Designing a minibinder against a bacterial protein-tyrosine-phosphatase

Target sequence: MSRGARQLLFVCSGNICRSPAAEALCRQALEHSGRKGWRVGSCGTLKIPGEPAAPNTIRALDERGVDLEEFRSRPMTYFLLREADWIVCMEQHHVDAVVEELGGDLDLVERIAVITEFHPNPDFRNDAGIYDFVKAPWEEYREGIDELERCVLSLVENLP

Starting binder sequence: MITPEELFEELRKDPRLRQFMDEFLEHYEKADEEGKEDVLRIFRMTANLMLAKELGIDPSKEYTLEDYLRFMKEYAEKARQ

Co-folded model of the target and the binder:
């Protein structure tokens, strides 16, 4: 059975803050553009199943017209990683966890990037990542989501 | 002795585990015999790490499917508090 769509997978630690937001924003951007051929998902290196998105992530995405009430956290698995065509991590230590899970399969390692490598401003395009703002006050939280969104929208513009 | 399908089907009844278990069930059902063994290996890898963190089991051991049924139900109960 041939695969239909390619898979983009966002990775963070708990899969309740950054990667659920990235997944939802990416899916919205793909739908808005009418772009076909990509599926989007997310997972967490801490392997916590079934948790809702963080309240402030739900709030931030609601302000953007995206309903995250049904989102539930997903453990990172070898299956998700192996089947992903692009693996986009929030920070370097997520890259390290992904590489460890893949067991050194060099072909799959080349699919891994850090979210800030897609930053639309070249001065901020790097592999520094977006730190975990899950416990930050709302204003800082919102700024973190804004920065994440900027990277995600640029990523979508660069998909093949 | 339960089958992998029976394990996944039983565990998916818990809403917290449903998406996770549905993923393994789907891969298991689509796989040939060699692939089914890979699905089980991946399940054990992932479950052992989850269970070690939450329940303190030894993640280097190989457990029976009946053990995983018991451990994962205990895991889901503890998460509900």
């Amino acid at each position: 059975m041939s695969r239909g769509a390619r898979q983009l997978l966002f990775v963070c630690s708990g899969n309740i803050c950054r990667s659920p937001a990235a997944e939802a924003l990416c899916r919205q951007a793909l739908e808005h553009s009418g772009r076909k051929g990509w599926r989007v998902g997310s997972c967490g290196t801490l392997k916590i199943p079934g948790e809702p998105a963080a309240p402030n992530t739900i709030r931030a995405l609601d302000e953007r017209g995206v309903d995250l009430e049904e989102f539930r956290s997903r453990p990172m698995t070898y299956f998700l990683l192996r089947e992903a065509d692009w693996i986009v991590c929030m920070e370097q230590h997520h890259v390290d966890a992904v590489v460890e899970e893949l067991g050194g399969d060099l072909d799959l390692v080349e699919r891994i990037a850090v979210i800030t490598e897609f930053h639309p401003n070249p001065d901020f395009r790097n592999d520094a990542g977006i730190y975990d703002f899950v416990k930050a006050p709302w204003e800082e939280y919102r700024e973190g989501i804004d920065e994440l969104e900027r990277c995600v929208l640029s990523l979508v513009e660069n998909l093949p | 002795m339960i089958t992998p399908e029976e394990l996944f089907e039983e565990l998916r009844k818990d809403p917290r585990l449903r998406q996770f278990m549905d993923e393994f069930l789907e891969h298991y059902e689509k796989a040939d015999e060699e692939g089914k063994e890979d699905v089980l290996r991946i399940f054990r890898m992932t479950a052992n790490l989850m269970l070690a963190k939450e329940l303190g089991i030894d993640p280097s051991k190989e457990y029976t499917l009946e053990d995983y049924l018991r451990f994962m139900k205990e895991y889901a109960e503890k998460a509900r508090q």

Every structure and binding outcome described here is a computer prediction, not a measurement.

The first round makes the replacement Y75→L, which is predicted to reduce binding sharply relative to the starting design. The binder's Y75, on helix 4, rests against P49 in a target loop, and with leucine the complex has no reliable placement. Aromatic rings stack well against proline, and leucine probably cannot supply that flat face.

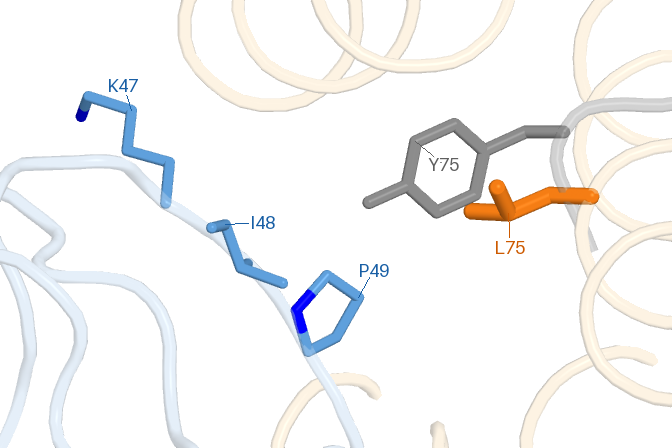
Y75→L near target K47, I48 and P49, with the old side chain gray, the new one orange and target residues blue. Only one of the repeated predictions is pictured each time, with dashes for its possible hydrogen bonds; the discussion ignores those that don't recur across predictions.

Round 2 combines Q19→T on helix 2 with V39→E and L49→R on helix 3, presumably making the binder far inferior to the running best. The original residues touch target R74, F79 and K47, respectively, while the variant docks without confidence. A carboxylate beside phenylalanine and an arginine beside lysine are both plausible liabilities, but their effects cannot be separated.

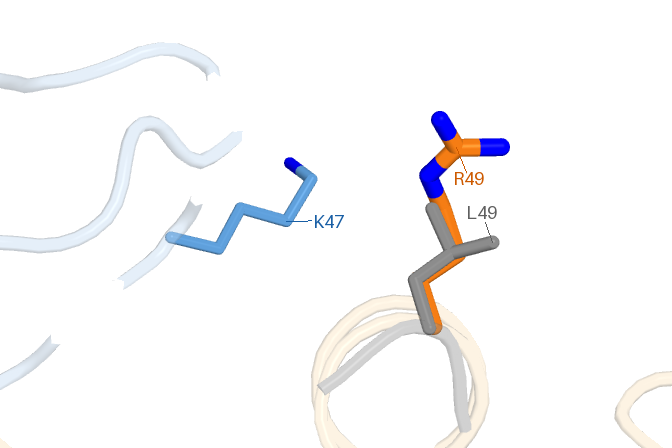
L49→R beside target K47, with the variant overlaid on the earlier pose.

In round 3, the Y75→R mutant looks like a step backward in predicted binding. The fit against target P49 again gives way to an uncertain placement. With both an aliphatic and a charged substitute faring worse, the tyrosine ring seems to matter.

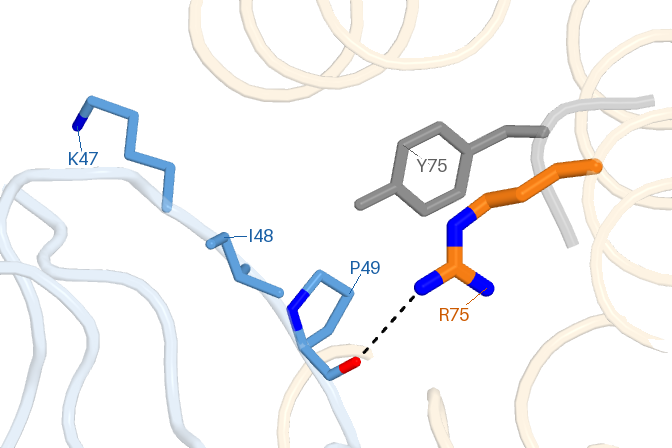
Y75→R near target K47, I48 and P49.

Looking at round 4, F20→I on helix 2 with V39→M and I42→M, the computed verdict is strongly unfavorable. The binder's F20 lies against target P75, V39 against target F79, and I42 against target Y78 and F79. The variant has no dependable binding mode, so I suspect shape matters here as well as hydrophobicity.

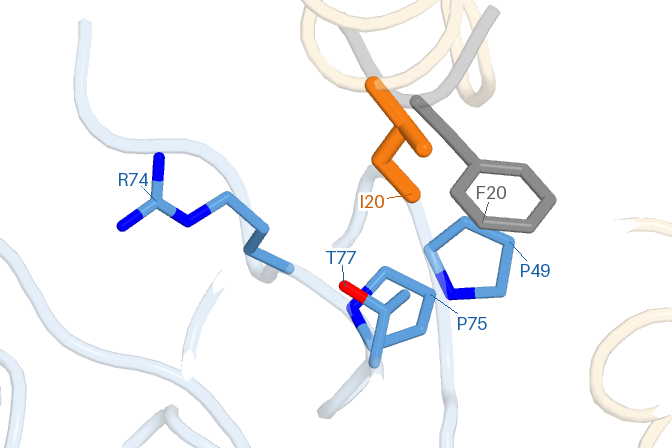
F20→I near target P49, R74, P75 and T77, with the variant overlaid on the earlier pose.

Round 5 applies R16→D on helix 2, which is predicted to be detrimental to binding. The arginine forms a salt bridge with target E51, and the aspartate variant cannot be placed with confidence. Bringing like charges together is the likely trouble.

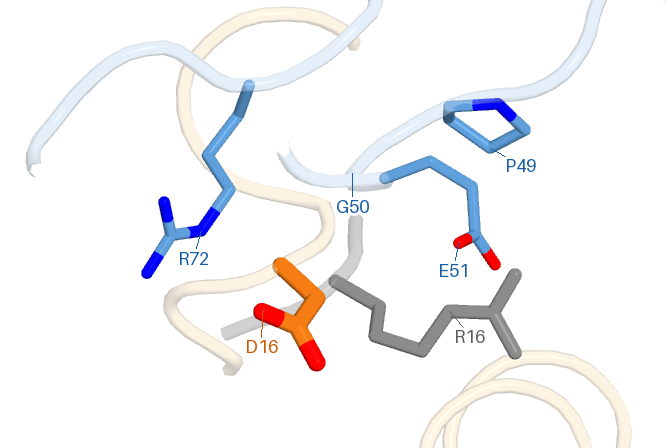
R16→D near target P49, G50, E51 and R72.

Round 6 brings I42→V, M45→G and L49→A to helix 3, and together they improve modelled binding. Valine keeps the isoleucine's contacts with target Y78 and F79. Glycine gives up a glancing touch on target E101, and alanine only grazes target K47, where leucine sat snugly. Less bulk may let the helix settle better, though the contacts do not explain the gain. All three are carried forward.

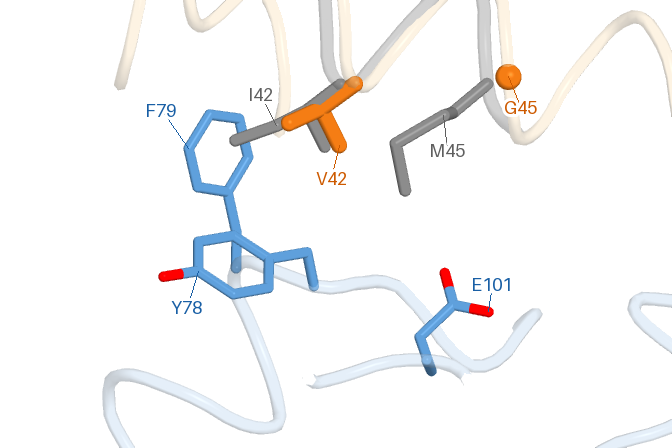
I42→V and M45→G near target Y78, F79 and E101.

In round 7, D38→E presumably makes the binder superior to the running best. The aspartate, on helix 3, has no persistent partner, whereas glutamate forms a salt bridge with R82 on a target helix. One extra methylene apparently brings the charge within reach, and E38 stays.

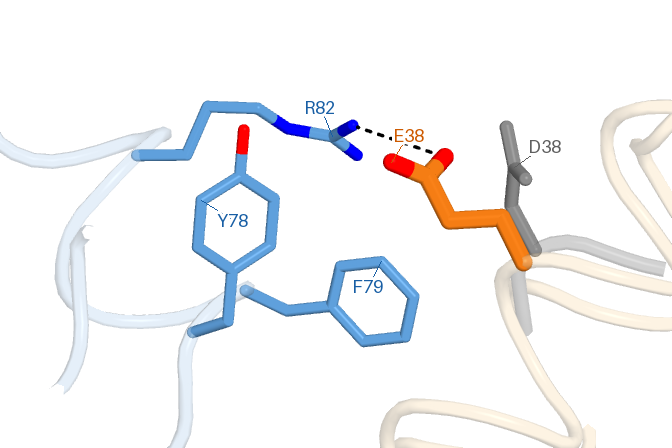
D38→E near target Y78, F79 and R82.

Round 8 tries R16→S, F24→I and A49→W, and this mutant looks like a major setback in the prediction. Position 16 trades its salt bridge with target E51 for a main-chain hydrogen bond to target G50. On helix 2, isoleucine still meets target F79 as phenylalanine did, and on helix 3 tryptophan leans more fully on target K47. The lost charge pair, the missing ring or the added bulk could each be responsible.

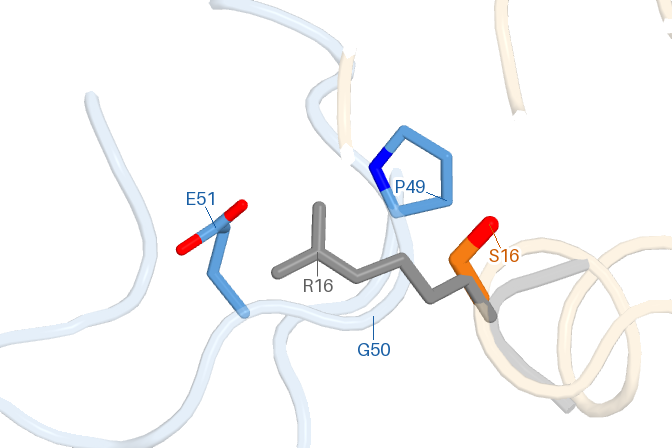
R16→S near target P49, G50 and E51.

For round 9, R16→Q with A79→R, the computed binding verdict is favorable. Glutamine replaces the salt bridge with hydrogen bonds to target E51 and the backbone of target P49. On helix 4, the binder's new R79 forms a salt bridge with E51, which alanine only brushed. The pair seems to hand the charge pairing to another helix while adding a grip on the loop, and both replacements are kept.

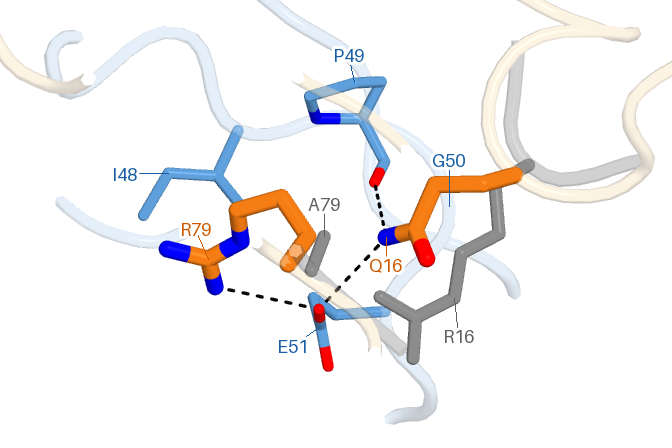
R16→Q and A79→R near target I48, P49, G50 and E51.

Round 10 applies V42→S, which is predicted to harm binding. Serine still reaches target F79 but loses Y78, and the binder's Q19 comes away from target R74. A small polar side chain is probably a poor match for these aromatic rings.

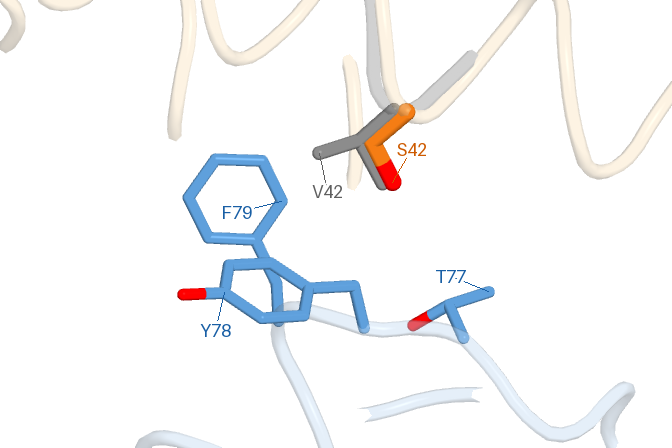
V42→S near target T77, Y78 and F79.

Round 11 pairs L17→F on helix 2 with E38→L, lowering modelled binding relative to the running best. Phenylalanine sits against target P49, which leucine by now only skims. At 38, leucine preserves the glutamate's contact with target F79 but cannot pair with R82, and the binder's M50 also loses target K47. The missing salt bridge is a reasonable suspect.

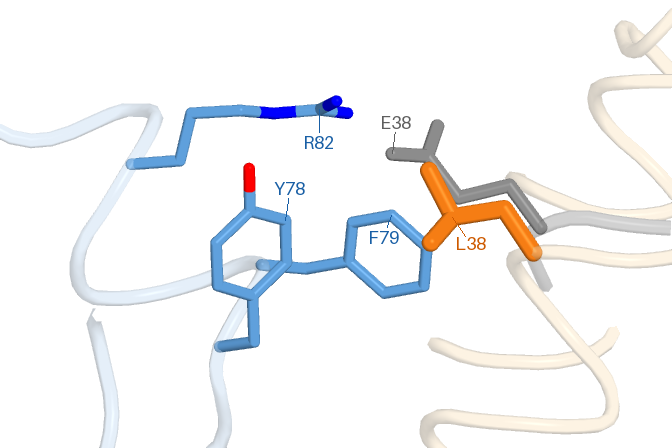
E38→L near target Y78, F79 and R82.

In round 12, F24→T, E38→A and V42→I presumably leave the binder well below the running best. Threonine loses the phenylalanine's hold on target T77 and F79, and alanine loses both F79 and R82. Isoleucine meets target Y78 and F79 as valine does, and the binder's T46 picks up target K47. Stripping contacts from around F79 likely outweighs that addition.

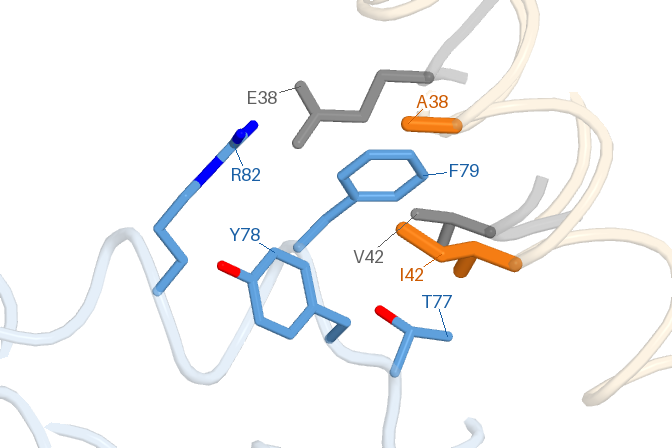
V42→I and E38→A near target T77, Y78, F79 and R82.

The round 13 mutant, E9→L with L17→Y, looks like a wash computationally. Position 9, on helix 1, has no lasting target contact either way. Tyrosine engages target P49 more fully than leucine, to no evident benefit, and neither replacement is kept.

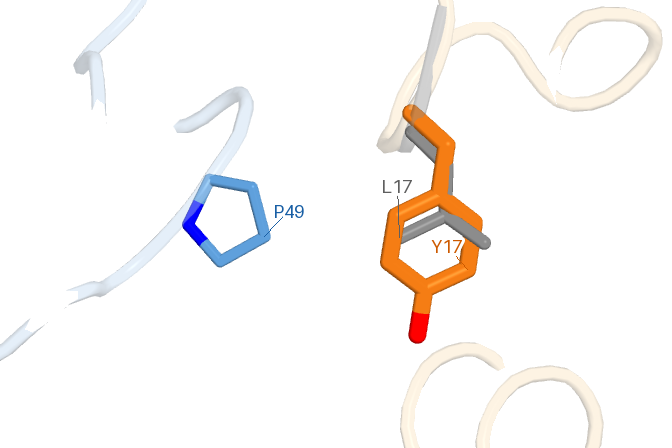
L17→Y beside target P49.

For A52→S in round 14, the predicted verdict is neutral. Neither residue at this helix 3 position holds on to the target, so the added hydroxyl seems to have little to do.

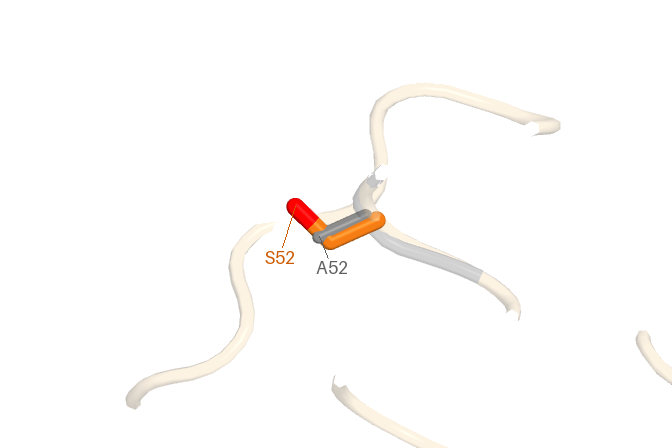
A52→S, with no target residue close enough to draw.

Round 15 applies A49→V, which is predicted to leave binding about where it is. Valine turns a marginal contact with target K47 into real packing, but that appears to be worth little, and alanine stays.

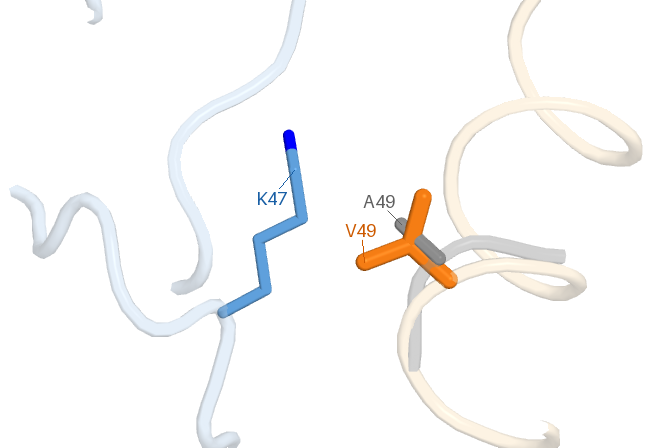
A49→V beside target K47.

Round 16 makes L17→V and F24→N, which cut modelled binding severely. Before the change, the binder's L17 just reaches target P49 and its F24 covers target T77 and F79; afterward, the docking is unreliable. A polar amide in place of the ring is my main suspect, although position 24 is never changed alone.

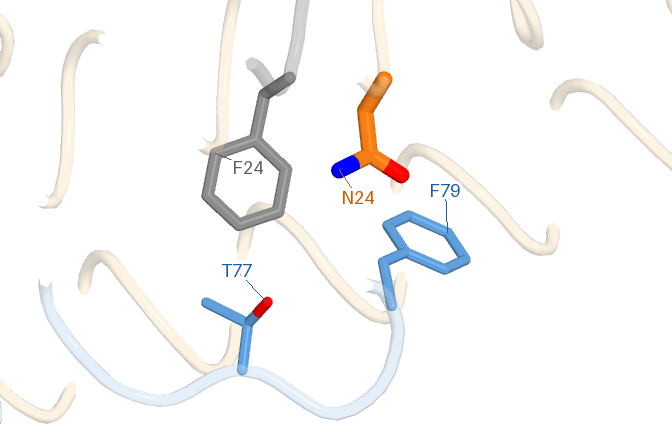
F24→N near target T77 and F79, with the variant overlaid on the earlier pose.

In round 17, E9→L, Q16→V and L17→Y presumably put the binder on par with the running best. Position 9 remains out of contact, while valine and tyrosine both lie against target P49. The glutamine's hydrogen bonds disappear, but the binder's R79 gains one to the P49 backbone and its E23 meets target T77. Comparison with round 13 suggests that Q16 is replaceable in this setting. The running best is unchanged.

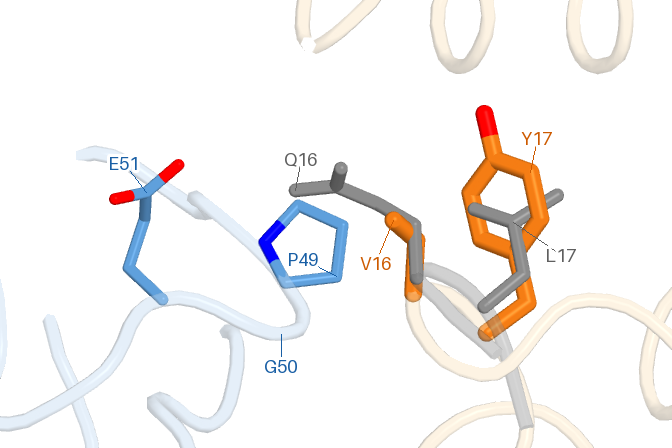
Q16→V and L17→Y near target P49, G50 and E51.

In round 18, the E38→M mutant looks like a step backward in predicted binding. Methionine keeps the contact with target F79 but loses the salt bridge to R82. As a lone replacement, it supports the inference that this position needs charge as well as reach.

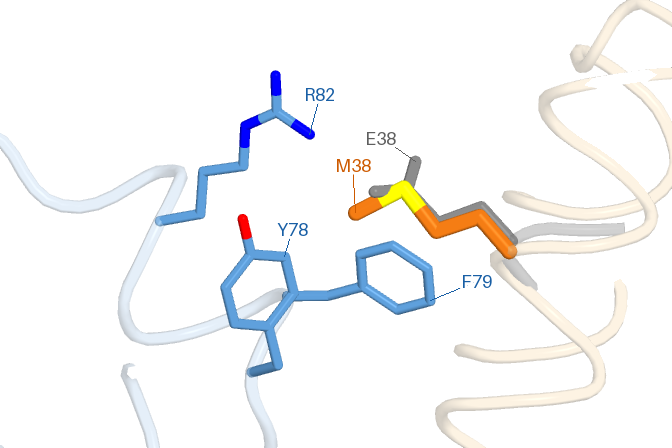
E38→M near target Y78, F79 and R82.

The best design overall is the one from round 9, carrying R16→Q, D38→E, I42→V, M45→G, L49→A and A79→R. It is predicted to bind far better than the start, with a confidently modelled interface.

Final binder sequence: MITPEELFEELRKDPQLRQFMDEFLEHYEKADEEGKEEVLRVFRGTANAMLAKELGIDPSKEYTLEDYLRFMKEYAEKRRQ

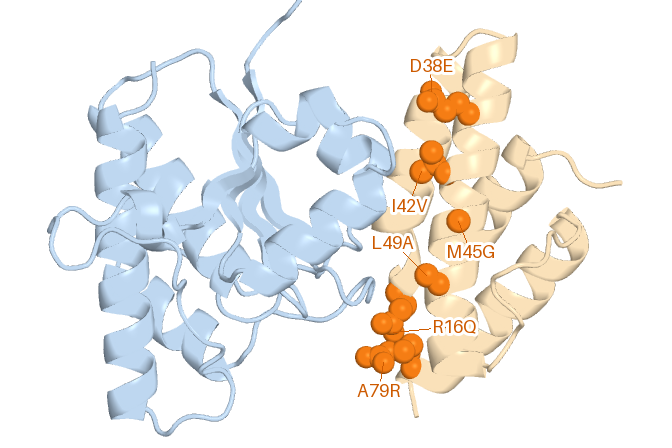
The final complex, with the target pale blue, the binder pale orange and side chains that differ from the start as orange spheres.

For this target, the predictions favor a close hydrophobic fit around its Y78 and F79, supplied by the binder's F24, V39 and V42, with F20 against target P75. Serine at 42 is unfavorable, and every variant lacking F24 fares much worse, though always alongside other replacements. Beside this patch, binder position 38 wants a glutamate to reach target R82; aspartate seems too short, and a hydrophobic chain does not substitute. The binder's H27 hydrogen-bonds to target E83 and its E23 pairs with target R74, though neither is tested.

At the target's K47 to E51 loop, the predictions favor keeping the binder's Y75 against P49, where M50 also sits, and offering E51 a positive partner, here the binder's R79 supported by Q16. Avoid aspartate at 16, and leucine or arginine at 75. Small residues at 45 and 49 are compatible with the best predicted binding, and extra packing from positions 17 or 49 brings no computed gain.